Interviewer: The target is an FR47-like protein, with this sequence: MRTNKIHFIQAKESDFDYLVALRKATMVPHLENAGLFLTDAEHKARVLYEYPSSHLIYINEKCVGLAKFKQREHDYYLFQLQIEPQQQGKGLGAQVIKSLIENHSTLPWVLTVLKANPAKRLYEKLGFVQFADDEYEFHFRREPNPQI

The starting minibinder is: DDDDADFNFNADPFEKPLIIIAKARKEIREKYPGVKFDADASEKDKAIIEEVLRKVAKEIFSAIEFVKSEREDDGLSLVFRYRGEEFEITVEQ

All structures and binding outcomes here are computational estimates, and none has been measured.

Where does the binder variant with D2->F, D6->W and I19->V land relative to the start?

Designer: Below it in predicted binding, so the start remains the working design. Two loop aspartates become aromatic and a first-helix isoleucine shrinks. Neither design docks convincingly, so contacts cannot explain the drop.

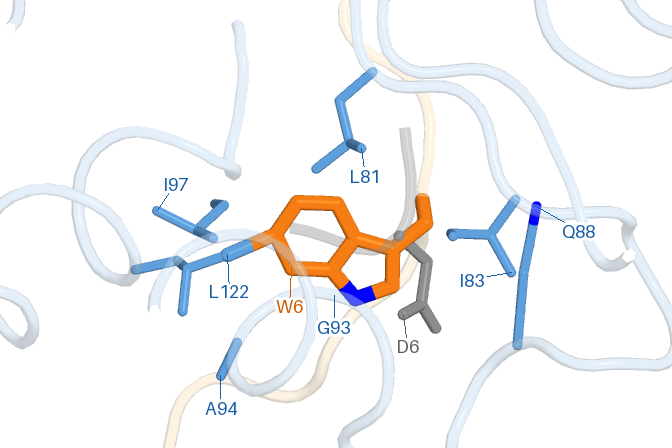
Binder D6->W near target L81, Q88 and L122, with the old side chain gray, the new one orange and target residues blue. The close-ups each come from a single predicted structure, whose polar contacts are dashed; a bond that most other predictions lack is treated as absent in the text.

Interviewer: True or false: A5->Y improves predicted binding.

Designer: False; it is modelled to bind less well, and alanine stays. This loop position gains a large ring with a hydroxyl, but without a reliable pose the cause is unclear.

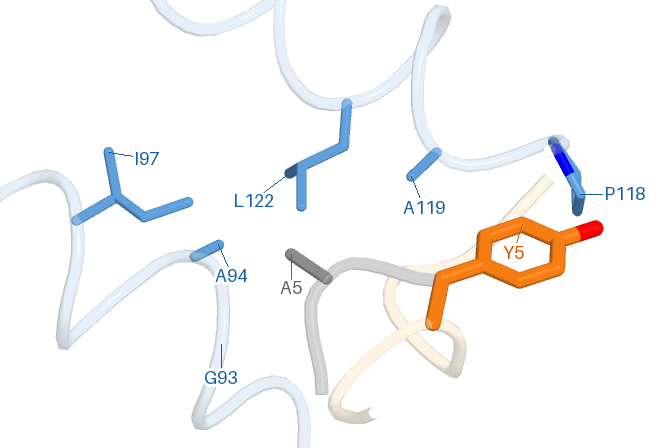
Binder A5->Y near target I97, A119 and L122.

Interviewer: How should N8->G rank against the working design?

Designer: Above it in predicted binding, so it is kept. The binder now has a credible pose, with G8 in its N-terminal loop grazing target L81. So faint a contact explains little; glycine's flexibility or small size may let the loop settle.

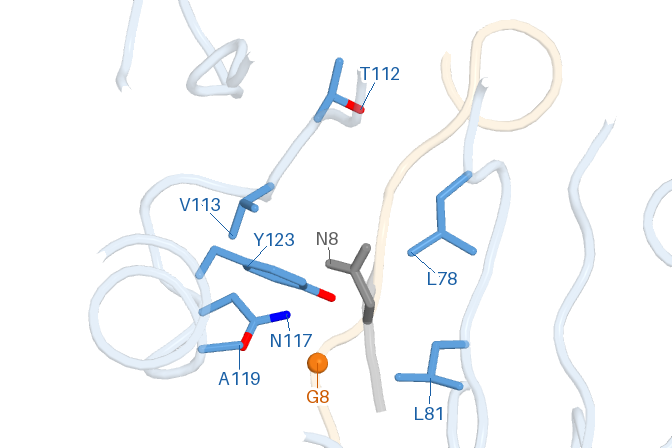
Binder N8->G near target L81, N117 and Y123.

Interviewer: What is your verdict on F7->N, F9->L, I60->M and R83->L?

Designer: Unfavourable; computed binding goes down, and they are discarded. In the working design, F7 rests on target P118, F9 on target M27 and H30, and second-helix I60 on target Y136, while R83 has no stable partner. The variant has no dependable pose, perhaps because those hydrophobic contacts are disturbed together.

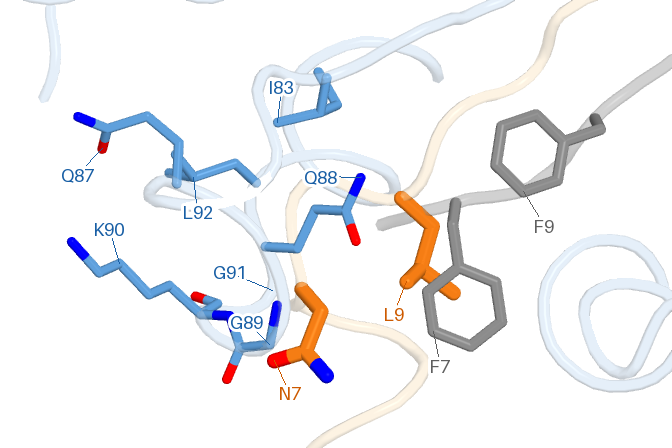
Binder F9->L and F7->N, laid onto the earlier pose, near target I83, Q88 and L92.

Interviewer: What happens with F7->E, N10->D, E15->V and K55->P?

Designer: Predicted binding deteriorates sharply, so none is kept. Docking becomes uncertain. Valine cannot form the salt bridges that first-helix E15 makes with target R23 and R46, and negative charges arrive where F7 meets target P118 and N10 hydrogen-bonds to target Y123. Proline may also distort the binder's second helix.

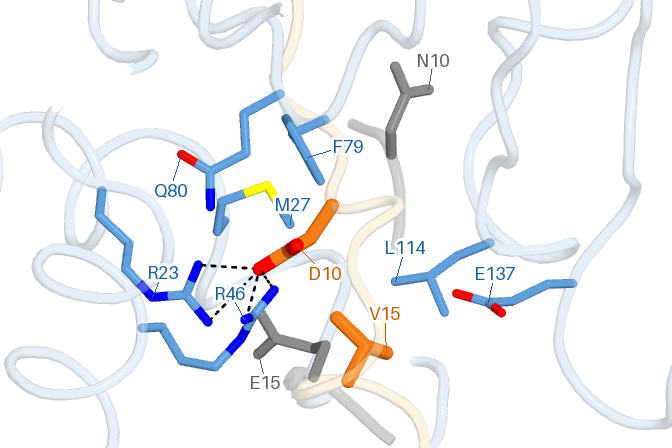
Binder N10->D and E15->V near target R23, R46 and F79.

Interviewer: Characterise the effect of A5->F, F7->W, N10->P and V91->T.

Designer: Favourable: modelled binding improves, and this becomes the working design. Where A5 only brushes target L122, F5 nestles against target A119, L122 and Y123. W7 and P10 give up their predecessors' contacts, and T91, on the third strand, skims target T39 and E42. Elsewhere, binder A22 gains target L36, while binder F9 and I60 lose packing. Burying F5 plausibly helps, but its effect is not isolated, and tyrosine alone there lowers predicted binding in the starting design.

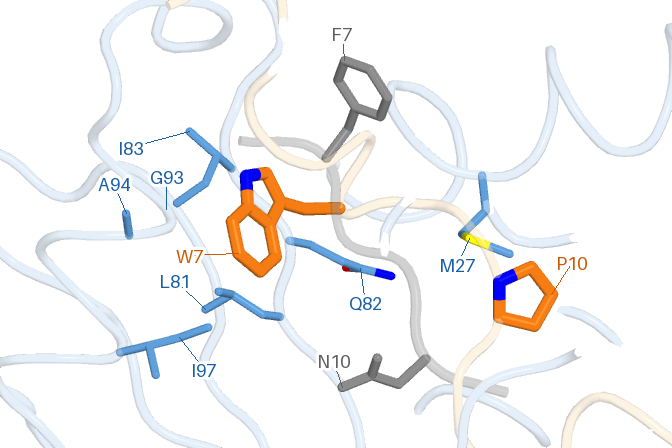
Binder F7->W and N10->P near target M27, L81 and I83.

Interviewer: Where does the variant with D12->T, R25->K and E85->K land?

Designer: Far below the working design in predicted binding, so it is dropped. Loop residue D12 pairs with target R46 and leans on target F79. First-helix R25 pairs with target E42 and hydrogen-bonds to the target's F37 backbone, while third-strand E85 hydrogen-bonds to target Y49. The variant has no trustworthy pose, possibly because threonine lacks the charge and lysine lacks arginine's branched array of donors.

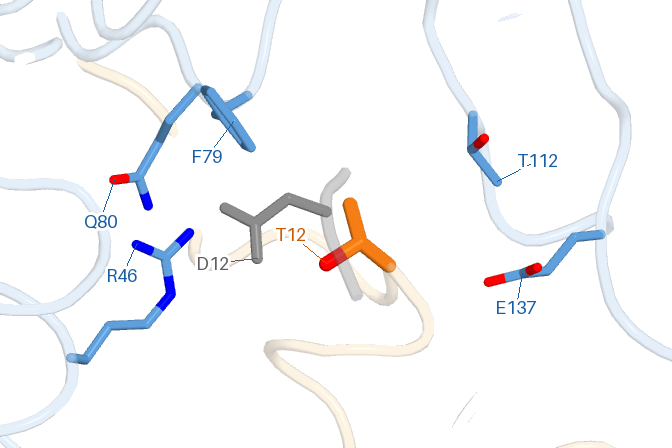
Binder D12->T, laid onto the earlier pose, near target R46 and F79.

Interviewer: True or false: D6->Y, G8->Y, D12->Q and A22->W weaken predicted binding.

Designer: True, and greatly, so the working design stands. No clear pose emerges. Glutamine cannot replace D12's salt bridge to target R46. Bulky rings may also crowd the places where D6 grazes target H30, G8 lies by target M27 and L81, and A22 meets target L36.

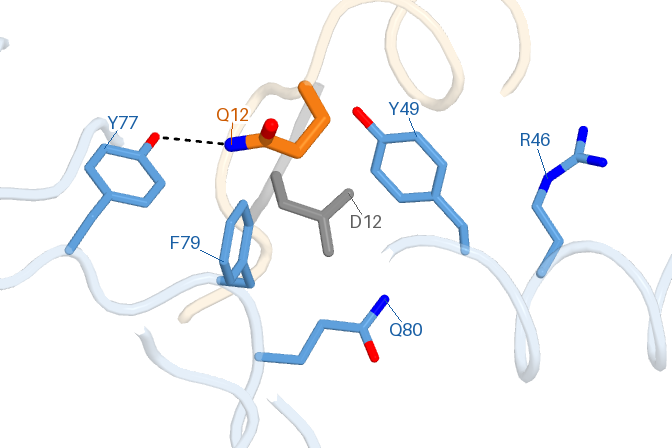
Binder D12->Q near target R46, Y49 and F79.

Interviewer: How should the variant with L18->Y, Y82->H, T91->K and E92->M rank?

Designer: Far below the working design in computed binding, and it is set aside. First-helix L18 fits among target L38, E42 and R46, where tyrosine may be too large. Binder Y82 hydrogen-bonds to target E137, T91 skims target E42, and E92 rests on target A41. The variant's placement is uncertain, and the blame cannot be divided.

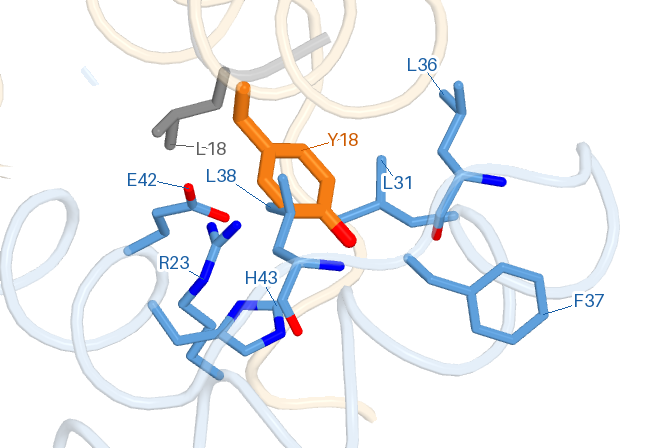
Binder L18->Y, laid onto the earlier pose, near target L36, L38 and E42.

Interviewer: What is your verdict on G8->V?

Designer: Unfavourable; predicted binding goes down, so glycine stays. Its light touches give way to valine packing against target L81 and Y123, and binder D6 and F9 gain contacts too. These gains do not explain the decline. Since glycine also beats asparagine, the loop may need a backbone shape that glycine adopts more easily.

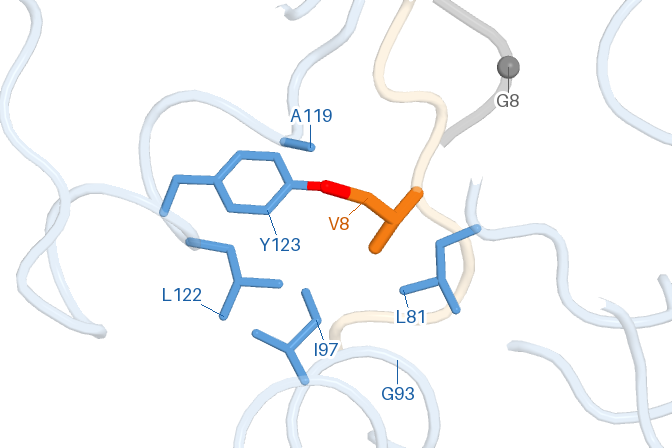
Binder G8->V near target L81 and Y123, with the old binder laid onto the new pose.

Interviewer: What happens with A11->I, P17->A and K23->Q?

Designer: Binding is expected to improve, and all three carry forward. A11 scarcely reaches the target, whereas I11 lies along the target's T112, V113 and L114 strand, with a backbone-to-backbone hydrogen bond to T112. Isoleucine favours extended backbones, which may suit that pairing. In the first helix, position 17 still has no stable partner, and Q23 keeps lysine's contact with target L36. Binder W7 and G8 gain backbone hydrogen bonds to target N117 and Y123, respectively, while binder F87 loses target Y49.

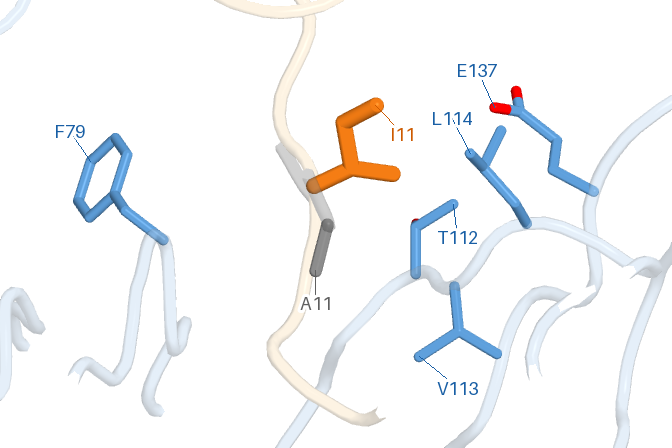
Binder A11->I near target T112, V113 and L114.

Interviewer: Characterise the effect of F9->L, R25->M and E59->L.

Designer: Unfavourable: modelled binding suffers badly, so they are rejected. The pose shifts. L9 keeps target L81 but loses M27, and second-helix L59 settles against target E135 and Y136, where E59 only grazes Y136. M25 rests on target L36, giving up arginine's bonds to target F37 and E42. The binder's loop gains hydrogen bonds but loses packing at F5 and P10. Losing R25's polar anchor may matter, though it is not tested alone.

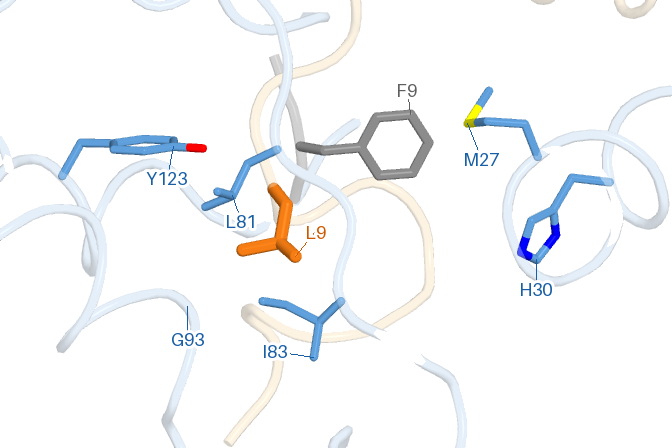
Binder F9->L near target M27, H30 and L81.

Interviewer: Where does the variant with D3->S, D4->I, F9->G and F87->Y land?

Designer: Above the working design in predicted binding, and it takes over. Two positions without stable partners now engage: I4 against target A119, and third-strand Y87 against target Y49. S3 loses a faint contact with target L122, and G9 trades packing against target M27 and L81 for light touches around target V113 and N117. The backbone hydrogen bond to target N117 passes from binder W7 to G8. New packing and a more pliable loop may outweigh the lost ring.

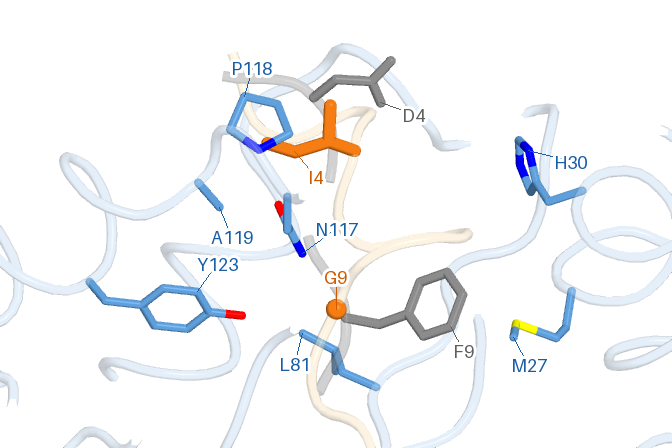
Binder F9->G and D4->I near target M27, L81 and A119.

Interviewer: True or false: I4->V, I19->M, E59->D and R83->Y leave predicted binding level.

Designer: False; it falls steeply, and none is retained. The pose becomes unreliable. Shorter side chains replace I4, which meets target A119, and E59, whose backbone hydrogen-bonds to target Y136. I19 only brushes target L31 and L36, and R83 has no lasting contact. Such modest contacts do not readily explain so large a fall.

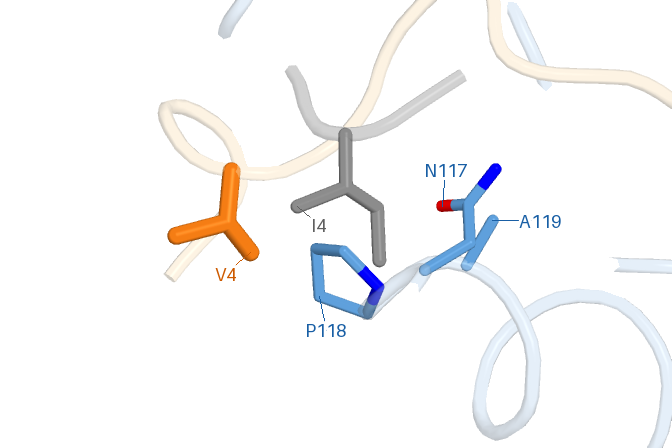
Binder I4->V near target N117, P118 and A119.

Interviewer: How should the variant with P10->M, E15->Q, I60->A and I89->R rank?

Designer: Far below the working design in computed binding, so it is not adopted. It has no convincing pose. P10 sits against target L78 and L111, and methionine lacks its rigid ring. Glutamine keeps E15's size but removes the charge facing target R23 and R46, a plausible cost. Binder I60 and I89 hardly reach the target, though they may support the fold.

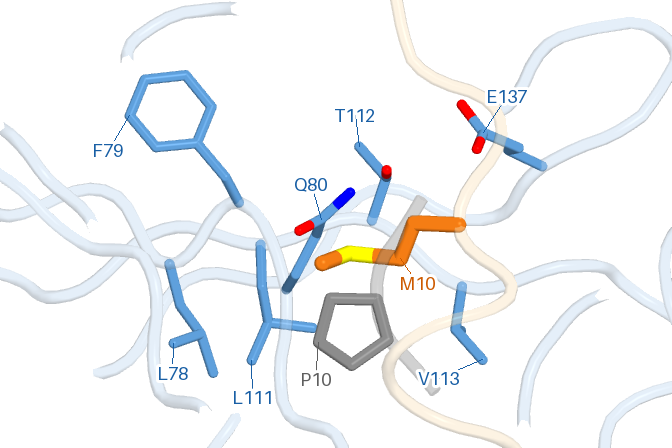
Binder P10->M near target L78, L111 and T112.

Interviewer: Which design is best overall?

Designer: The one carrying D3->S, D4->I, A5->F, F7->W, N8->G, F9->G, N10->P, A11->I, P17->A, K23->Q, F87->Y and V91->T. It has a confidently modelled interface and is predicted to bind far better than the start.

Its sequence is: DDSIFDWGGPIDPFEKALIIIAQARKEIREKYPGVKFDADASEKDKAIIEEVLRKVAKEIFSAIEFVKSEREDDGLSLVFRYRGEEYEITTEQ

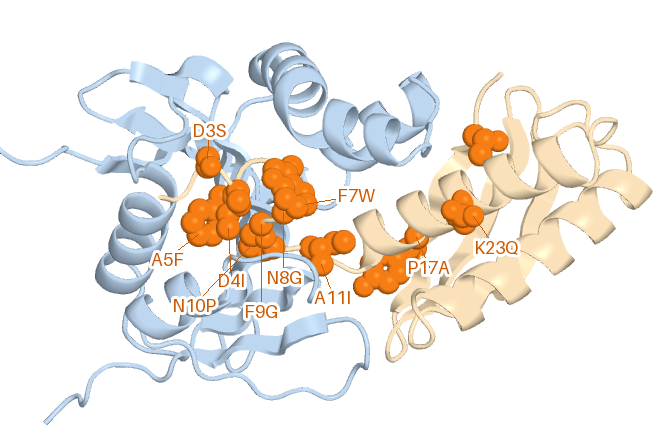
The final complex, with the target pale blue, the binder pale orange and side chains that differ from the start as orange spheres.

Interviewer: What does this target want from a binder?

Designer: The predictions favour an N-terminal loop with hydrophobic side chains around glycines at 8 and 9. Binder I4 meets target A119, F5 meets target L81 and G93, W7 meets target H30, and P10 and I11 lie against the target's L111 to L114 strand.

They also favour complementary charges: acidic binder D12 against target R46, E15 against target R23 and R46, and basic K16 and R25 against target E137 and E42, respectively. Modestly sized nonpolar side chains at binder 18 and 22 suit the patch around target L36 and L38, and aromatics at binder 14 and 87 suit target Y49.

They argue against enlarging binder G8, neutralising D12 or E15, replacing R25, or putting large rings at 18 and 22. Of these warnings, only the first rests on single substitutions; the others are inferred from combined changes.